The starting design was a 114-residue nanobody (VHH), modelled against a helical patch near the C-terminus of an archaeal nascent polypeptide-associated complex protein. The effects on binding described here, like the structures, come from computation and are not experimental results.

Target: MSKRFAGIKGLSGREALRLMQKMGVGVEELNNVEKVEIKMGPRKIIIENPKVAAIKLQGQIMYQITGGEIKEEEEKLEEQKETVLEEDVKLVAEQAGVSLEEARKALETSGGDLAQAILSLKEKK

Starting nanobody: DVQLQESGGGLVQAGGSLRLSCAASGSILSMREIGWWRQAPGKEREFVARIHYGRPPRLADSVKGRFTISIDSAENTLALQMNRLKPEDTAVYYCFAVRGSFYWGQGTQVTVSS

Here is the predicted structure of the unmutated complex.
């Protein structure tokens, strides 16, 4: 059950960030974040007005999300045809040894799936 | 080079469940696409499920509602939860990944008895 707490939670978040900075971890606070959404297929978590910090450690970036009002939603999955991405077209063409046009057609047929497109083209050799 | 290793296969009665895992030598979250295909004896390989960067997971119609695909980022593994298994699901299940190149695992046998 969520409750509002004036000021105390904000200070706790700042104290955690300060401790990480003391340990030599690259920390950047992201100001005025209105919303964070975490999509997990048909489910998503919505966190409104959280405190967010970017934590850089050994070339990796992590985000710490603290506080905020949390909602969880579930959406109906709809089948959607995705626009074919040019990066994927190039990848398919290189992996299958075919022209960009042939790669694009295979991706459109597969609904954008790389593995299906590549395998379908290699079977025709 | 990415190396993929499947585990979790075995023998199960119809109606039962199995959870397959695929461990990768590189970060699973860096893959452009990762998923599962299967091959039953005497048949061609068949798409099962995949996760594509920036898109919702997709599952084959034959397994929708029964299988769930997910990534365990803490363990750096791809998982396939298989529920309400049928004898028709009997196959070798292959993990695959795409990142610059296309990679296959060695496969894990799933056998569903009636």
């Amino acid at each position: 059950m969520s409750k509002r707490f004036a000021g105390i939670k904000g200070l706790s978040g700042r104290e955690a960030l300060r401790l990480m900075q003391k340990m030599g971890v690259g920390v950047e606070e992201l100001n005025n974040v209105e919303k964070v959404e975490i999509k997990m297929g048909p489910r998503k978590i919505i966190i409104e007005n959280p405190k967010v910090a970017a934590i850089k450690l050994q070339g990796q970036i992590m985000y710490q999300i603290t506080g905020g009002e949390i909602k969880e939603e579930e959406e109906k999955l709809e089948e959607q045809k995705e626009t074919v991405l040019e990066e994927d077209v190039k990848l398919v063409a290189e992996q299958a040894g075919v022209s960009l046009e042939e790669a694009r057609k295979a991706l459109e047929t597969s609904g954008g799936d790389l593995a299906q497109a590549i395998l379908s083209l290699k079977e025709k050799k | 080079d990415v190396q993929l290793q499947e585990s979790g296969g075995g023998l199960v009665q119809a109606g039962g469940s199995l959870r397959l895992s695929c461990a990768a030598s590189g970060s699973i979250l860096s893959m452009r696409e990762i998923g599962w295909w299967r091959q039953a004896p005497g048949k061609e390989r068949e798409f099962v499920a995949r996760i594509h960067y920036g898109r919702p997971p997709r599952l084959a119609d034959s397994v929708k509602g029964r299988f769930t695909i997910s990534i365990d980022s803490a363990e750096n593994t791809l998982a396939l939860q298989m529920n309400r298994l049928k004898p028709e699901d009997t196959a070798v299940y292959y993990c695959f990944a795409v990142r610059g190149s296309f990679y296959w695992g060695q496969g894990t046998q799933v056998t569903v008895s009636s």

Numbering is sequential along each chain, not by an antibody scheme. The binder's CDR1 and CDR2 faced acidic target residues: Arg32 formed salt bridges with Glu87 and Asp88, His52 hydrogen-bonded to Asp88, and Arg50 and Arg58 paired with Asp113. CDR3 and the framework residues Trp37 and Trp104 covered a more hydrophobic surface, including the target's Leu91, Leu114, Ala115, Ile118 and Leu119. Every swap below was made in the binder, starting from the best design so far.

The first trial combined R55S in CDR2 with F96L and G100P in CDR3. Arg55 had hydrogen-bonded to the backbone of target Thr83, Phe96 had rested on Ala115, and the Gly100 backbone had bonded to Gln95. Predicted binding was essentially unchanged, so the starting design stayed. Ser55 made no lasting contact, Leu96 still met Ala115, and Pro100 leaned on Leu91. Elsewhere, binder Trp37 reached Ala115 and Arg58 lost a hydrogen bond to Gln116. New packing may have offset the lost bonds.

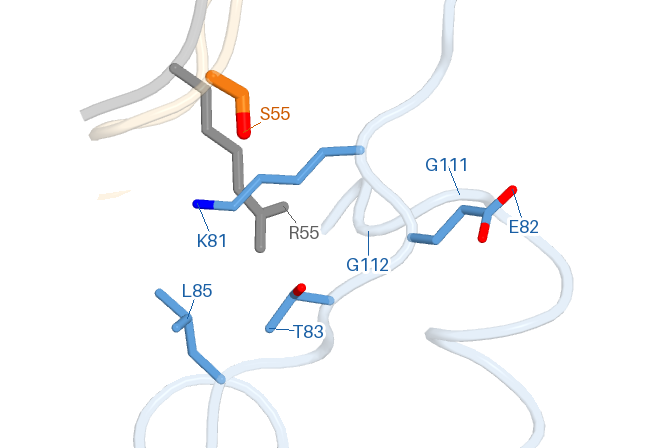
R55S near target Thr83, Leu85 and Gly112, with the old side chain in gray, the new one in orange and target residues in blue. These views use one predicted model apiece and draw its polar contacts as dashes; only those that persist from model to model count as bonds in the text.

The next trial paired R55Q with G100P, again changing the residues bonded to target Thr83 and Gln95. It ranked level with the start and was not kept. Gln55 only grazed Lys81, while Pro100 again lay against Leu91. Apparently neither original hydrogen bond was essential.

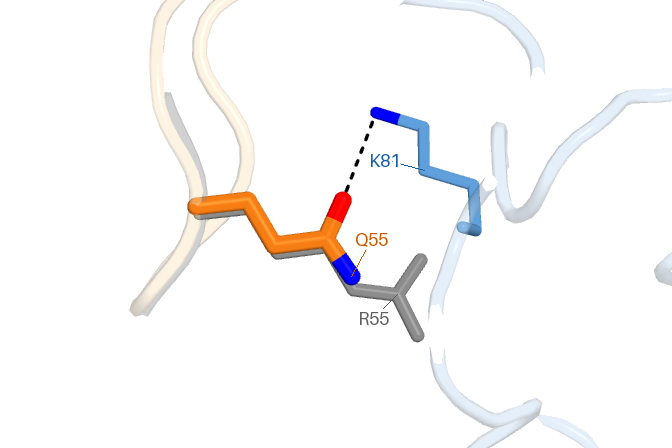
R55Q beside target Lys81, with the old binder superimposed on the new pose.

G54R placed an arginine in CDR2, where the glycine had made no consistent target contact. The result was a large predicted gain, and this became the best design so far. Arg54 lay along target Leu85 and formed a salt bridge with Glu87. Binder Arg32 also gained packing against Glu87 and Leu91 and a hydrogen bond to the Glu87 backbone. Arginine probably suits this spot because its long stem can cover a leucine while its charged tip reaches an acid.

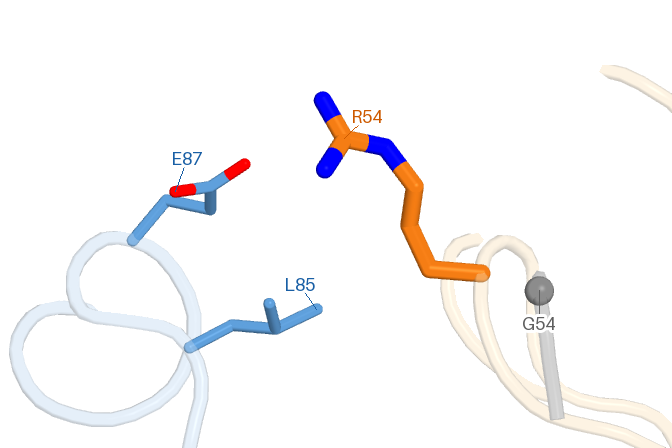
G54R with target Leu85 and Glu87.

F102T replaced a CDR3 ring that sat against target Ala115 and Leu119. The ranking hardly moved, and the swap was left behind. Thr102 bonded to Gln95 through both backbone and side chain, and the backbone of binder Arg99 bonded to it too. Those polar contacts may have compensated for the lost hydrophobic ones.

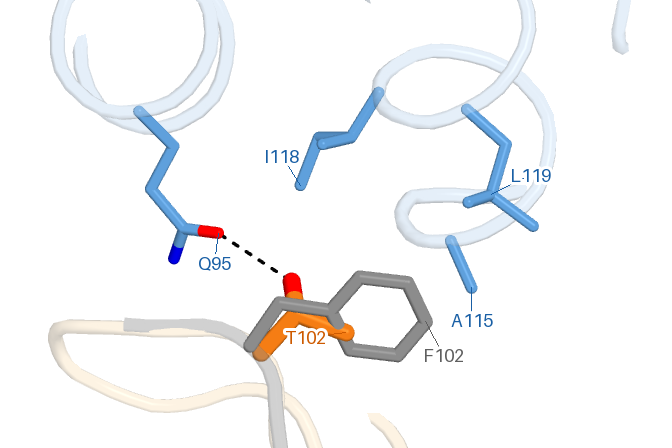
F102T among target Gln95, Ala115, Ile118 and Leu119.

R32S shortened the CDR1 arginine that paired with target Asp88, bonded to the Glu87 backbone and pressed against Glu87 and Leu91. Predicted binding was greatly reduced. Ser32 only brushed Leu91 and Leu114, and the damage spread: binder Tyr53 lost its packing against Asp88, and Arg54 lost its salt bridge to Glu87. Arg32 therefore seems to supply both reach and positive charge while steadying the neighbouring CDR2 contacts.

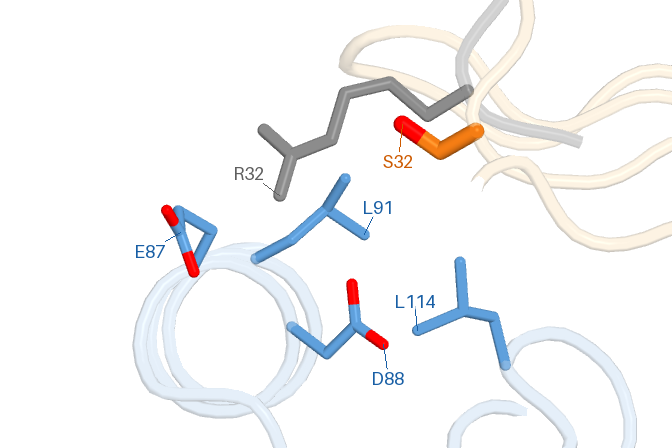
R32S facing target Glu87, Asp88, Leu91 and Leu114.

Y53R and V98W were tried together. In CDR2, Tyr53 had covered target Leu85 and hydrogen-bonded to Glu87 and Asp88, while Val98 in CDR3 had nestled against Leu91, Leu114 and Ala115. The pair ranked far lower. The variant could not be placed reliably on the target, so there were no new contacts to read. Tryptophan may be too bulky for the valine's niche, though neither swap was tested alone.

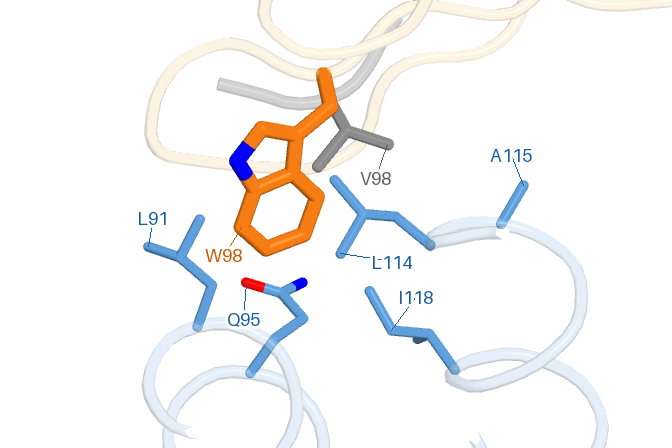
V98W near target Leu91, Leu114 and Ala115.

Three CDR2 swaps followed: H52Y, Y53F and R55K. His52 had bonded to target Asp88 and touched Leu114, Tyr53 had bonded to Glu87 and Asp88, and Arg55 had contacted Thr83 and Gly112. This brought a large predicted loss, with no dependable binding pose. Enlarging His52 while removing the Tyr53 hydroxyl could have disrupted the hydrogen bonds around Asp88, but the individual effects cannot be separated.

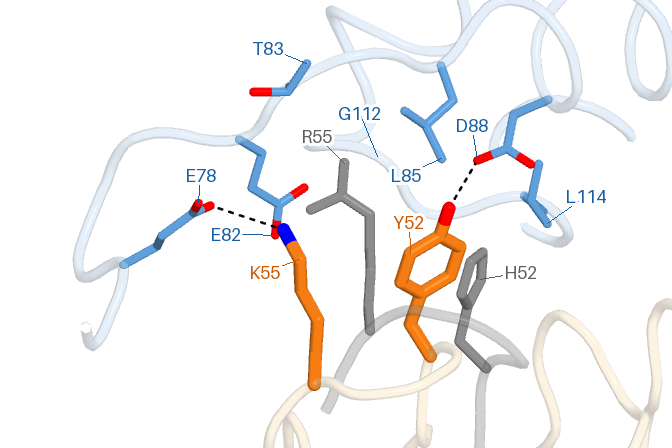
H52Y and R55K near target Thr83, Leu85, Asp88, Gly112 and Leu114.

F102D put an acid in place of the ring resting on target Ala115 and Leu119. Predicted binding was reduced, and Phe102 stayed. Asp102 did bond to Gln95, touch Ile118 and form a salt bridge with Lys122. However, the binder lost its Arg55 contact with Gly112 and its hydrogen bonds from Arg58 to Gln116 and Gly100 to Gln95. Since neutral threonine had been tolerated, the likely cost was holding a charge beside this hydrophobic surface, which a salt bridge did not repay.

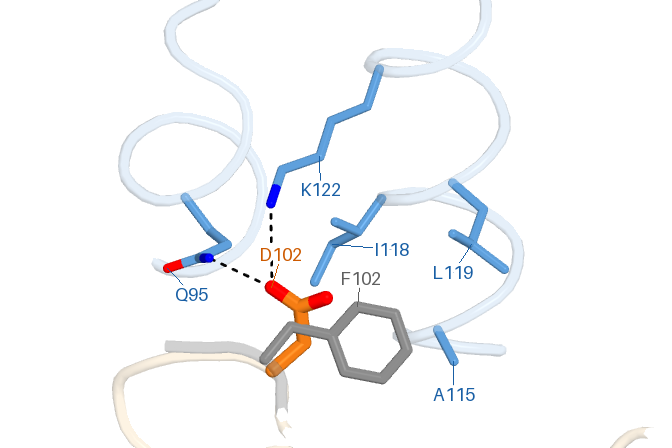
F102D with target Gln95, Ala115, Ile118, Leu119 and Lys122.

R55L and F96E came next, replacing the arginine at target Thr83 and Gly112 and the phenylalanine at Ala115. The variant ranked higher, and both swaps were carried forward. Leu55 fitted against Thr83 and Gly112, and Glu96 kept contact with Ala115. Binder Trp37 gained Ala115 and Arg58 lost its Gln116 bond, but both had also happened in the first trial without a gain. Leucine may sit well against this target loop, although the contacts do not establish which swap helped.

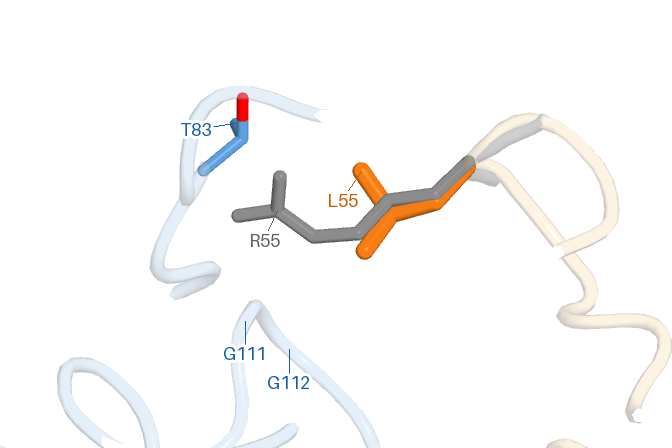
R55L beside target Thr83, Gly111 and Gly112, with the old binder superimposed on the new pose.

The following trial made R32W, E33I and L55S. Arg32 had engaged target Glu87 and Leu91, and Leu55 had touched Thr83 and Gly112. Glu33 in CDR1, despite lying near the like-charged Asp113, had hydrogen-bonded to the backbone of Leu114 and Ala115. Predicted binding was sharply reduced, and no trustworthy pose emerged. Losing Arg32 had already proved costly, and isoleucine's side chain cannot make Glu33's hydrogen bonds, so either could have contributed.

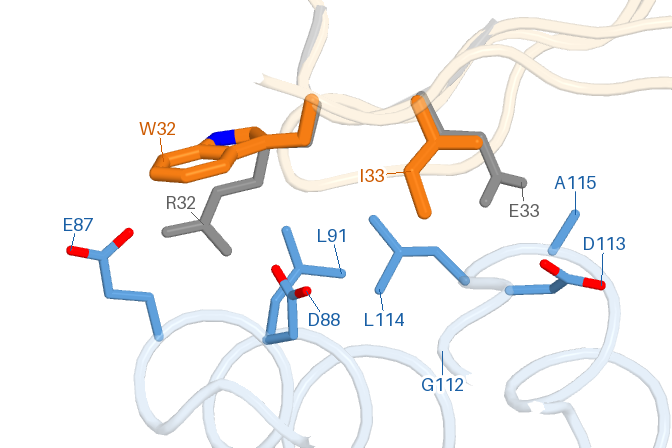
R32W and E33I near target Glu87, Asp88, Leu91 and Asp113 to Ala115, with the variant overlaid on the earlier design's pose.

R50K, R58F and F102L changed both CDR2 arginines paired with target Asp113, plus the ring on Ala115 and Leu119. Together they ranked much lower, and the binder's position became uncertain. Weakened pairing with Asp113 is a plausible cause, because phenylalanine has no charge and lysine offers fewer hydrogen-bonding options than arginine. The trial did not isolate any one swap.

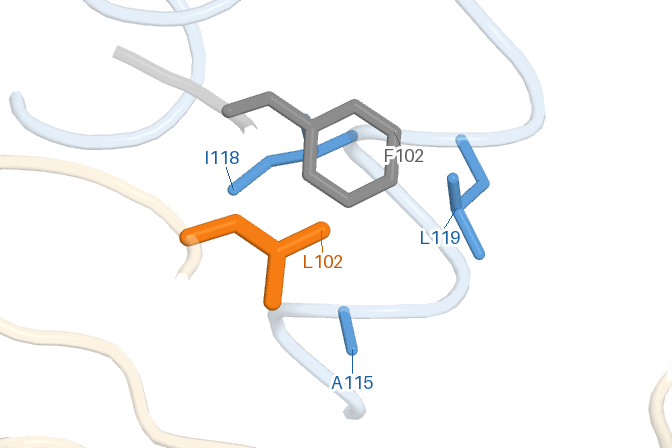
F102L beside target Ala115, Ile118 and Leu119.

H52F alone altered the histidine that bonded to target Asp88 and rested against Leu114. A large predicted loss followed, with no reliable placement of the binder. Phenylalanine keeps a ring but is larger and cannot donate the hydrogen bond. Together with the earlier tyrosine variant, this suggests the site needs histidine's compact size as well as its polarity.

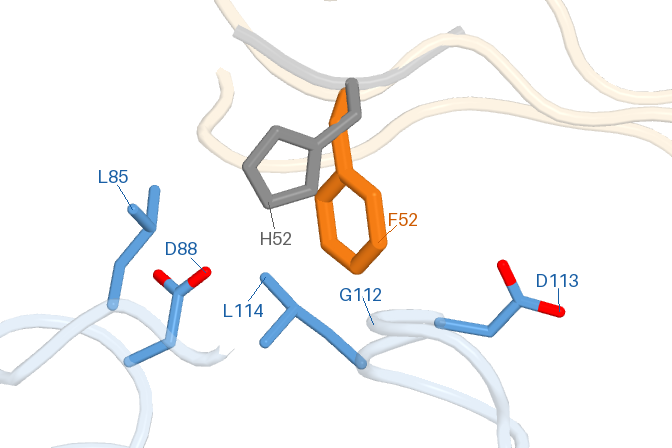
H52F near target Leu85, Asp88 and Leu114, with the variant overlaid on the earlier design's pose.

E33K was combined with R99F. Glu33 had bonded to the target backbone at Leu114 and Ala115, next to Asp113, whereas Arg99 in CDR3 had only skimmed Leu91. The variant ranked far lower and had no convincing pose. Although lysine would complement the charge of Asp113, it cannot accept hydrogen bonds from backbone NH groups near the start of a helix, as glutamate can. That is a likely explanation, but R99F may also have mattered.

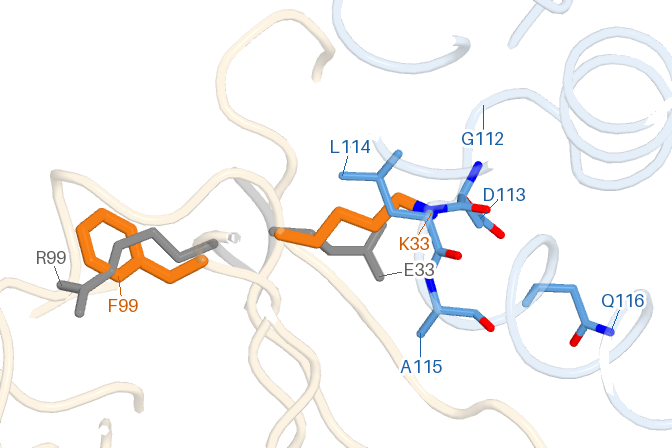
E33K and R99F with target Gly112 to Gln116, the variant overlaid on the earlier design's pose.

Another trial brought together I34V, S101A and F102L. Ile34 in CDR1 had no regular target contact, Ser101 in CDR3 grazed Gln95, and Phe102 lay on Ala115 and Leu119. Predicted binding was improved, and all three swaps entered the best design so far. Val34 stayed off the target and Ala101 still only brushed Gln95, while Leu102 reached Ile118 as well as Ala115 and Leu119. Leucine may fit this helix face better, though the credit belongs to the group. Its presence here also points toward the arginine swaps as the cause of the earlier loss involving F102L.

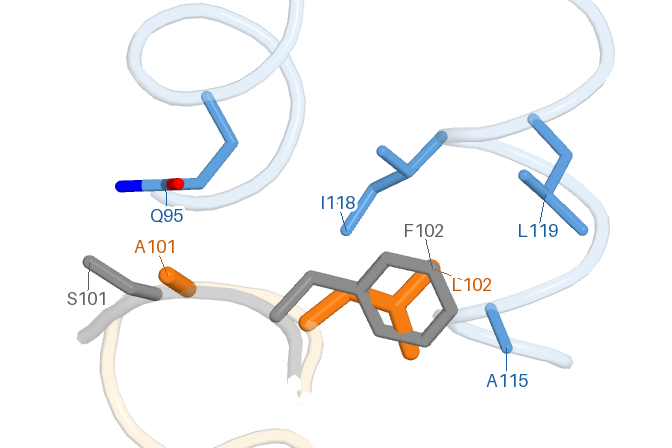
F102L and S101A near target Gln95, Ala115, Ile118 and Leu119.

L29S, Y53S and R99S introduced three serines. Leu29 in CDR1 had no settled target contact and Arg99 only skimmed Leu91, but Tyr53 covered Leu85 and bonded to Glu87 and Asp88. Predicted binding stayed about the same, and the swaps were not adopted. None of the serines held a contact. Binder Arg32 traded its Glu87 backbone bond and Leu91 contact for a Glu87 salt bridge and packing against Leu114, Leu55 reached Leu85, and His52 lost Leu114. This rearrangement may have made up for the tyrosine, which was dispensable here despite its many contacts.

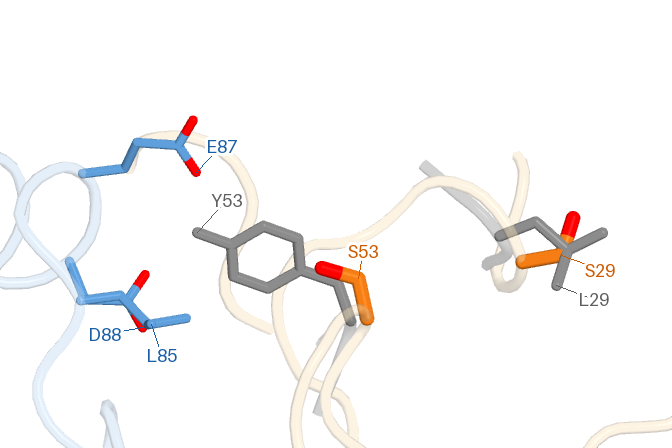
Y53S and L29S, shown with target Leu85, Glu87 and Asp88.

L29S was then tested alone, changing a leucine that lay off the interface. There was no clear predicted gain or loss, so Leu29 remained. Ser29 also stayed clear of the target. Binder Leu102 lost its Ile118 contact, which cautions against attributing the earlier gain to that contact alone.

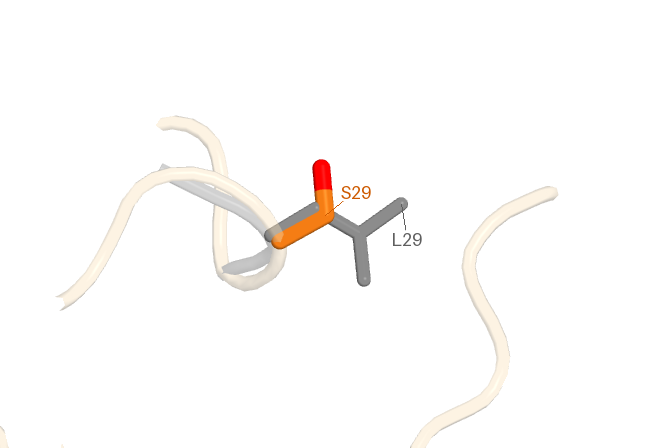
L29S, with no target residue close enough to be drawn.

L29S was next paired with P56G in CDR2, where the proline likewise had no persistent target contact. The ranking again held steady, and neither swap was kept. Both new residues remained off the interface, suggesting that the loop did not depend on this proline's rigidity.

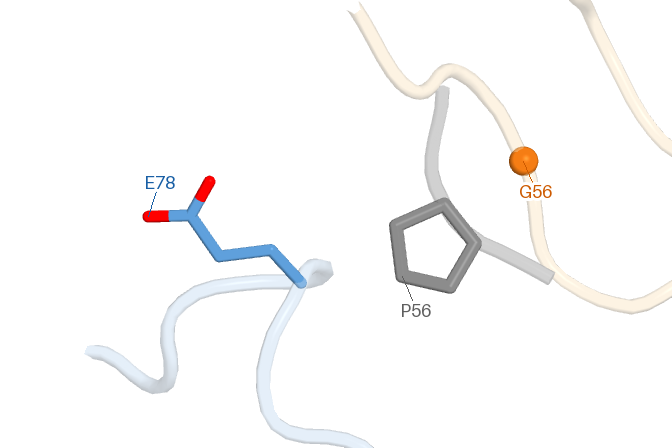
P56G with target Glu78.

H52P, R99N and G100L changed the histidine at target Asp88 and Leu114, along with two CDR3 residues that lightly touched Leu91 and, for Gly100, Gln95. The predicted loss was large, and the pose could not be determined with confidence. Proline removes the Asp88 hydrogen bond and constrains the backbone, which fits the other results at position 52, although the CDR3 swaps may have contributed.

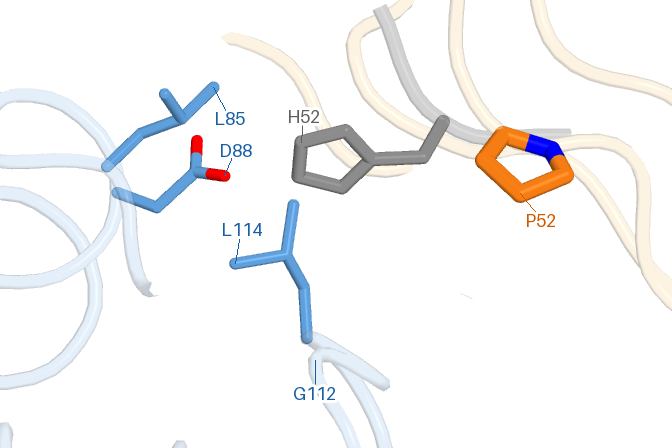
H52P near target Leu85, Asp88, Gly112 and Leu114.

The best design overall carried I34V, G54R, R55L, F96E, S101A and F102L. It ranked far higher than the start, with a predicted interface of moderate confidence.

Final nanobody: DVQLQESGGGLVQAGGSLRLSCAASGSILSMREVGWWRQAPGKEREFVARIHYRLPPRLADSVKGRFTISIDSAENTLALQMNRLKPEDTAVYYCEAVRGALYWGQGTQVTVSS

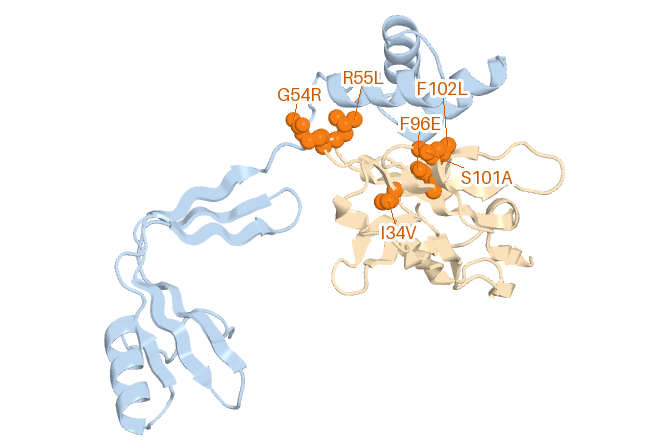
The final complex, with the target in pale blue, the binder in pale orange and side chains that differ from the start as orange spheres.

Against this target, the predictions favor long, positively charged side chains facing Glu87 and Asp88. Binder Arg32 and Arg54 have the clearest support, although in the final model Arg54 kept only its Leu85 packing and not its salt bridge. They also favor a small polar ring, His52, between target Asp88 and Leu114. With less certainty, since these were changed only in combinations, they favor Arg50 and Arg58 at Asp113, and Glu33 accepting hydrogen bonds from the Leu114 and Ala115 backbone.

The hydrophobic surface appears to suit moderately sized nonpolar residues, with binder Val98 on Leu91 and Leu114, and Leu102 on Ala115, Ile118 and Leu119, flanked by Trp37 and Trp104. Leu55 and Glu96 were favored as a pair, while positions 29 and 56 tolerated change and position 53 accepted serine. The predictions argue against shortening Arg32, replacing His52 or putting an acid at position 102, and more tentatively against bulk at 98 or removing Glu33 just because it lies near another acid.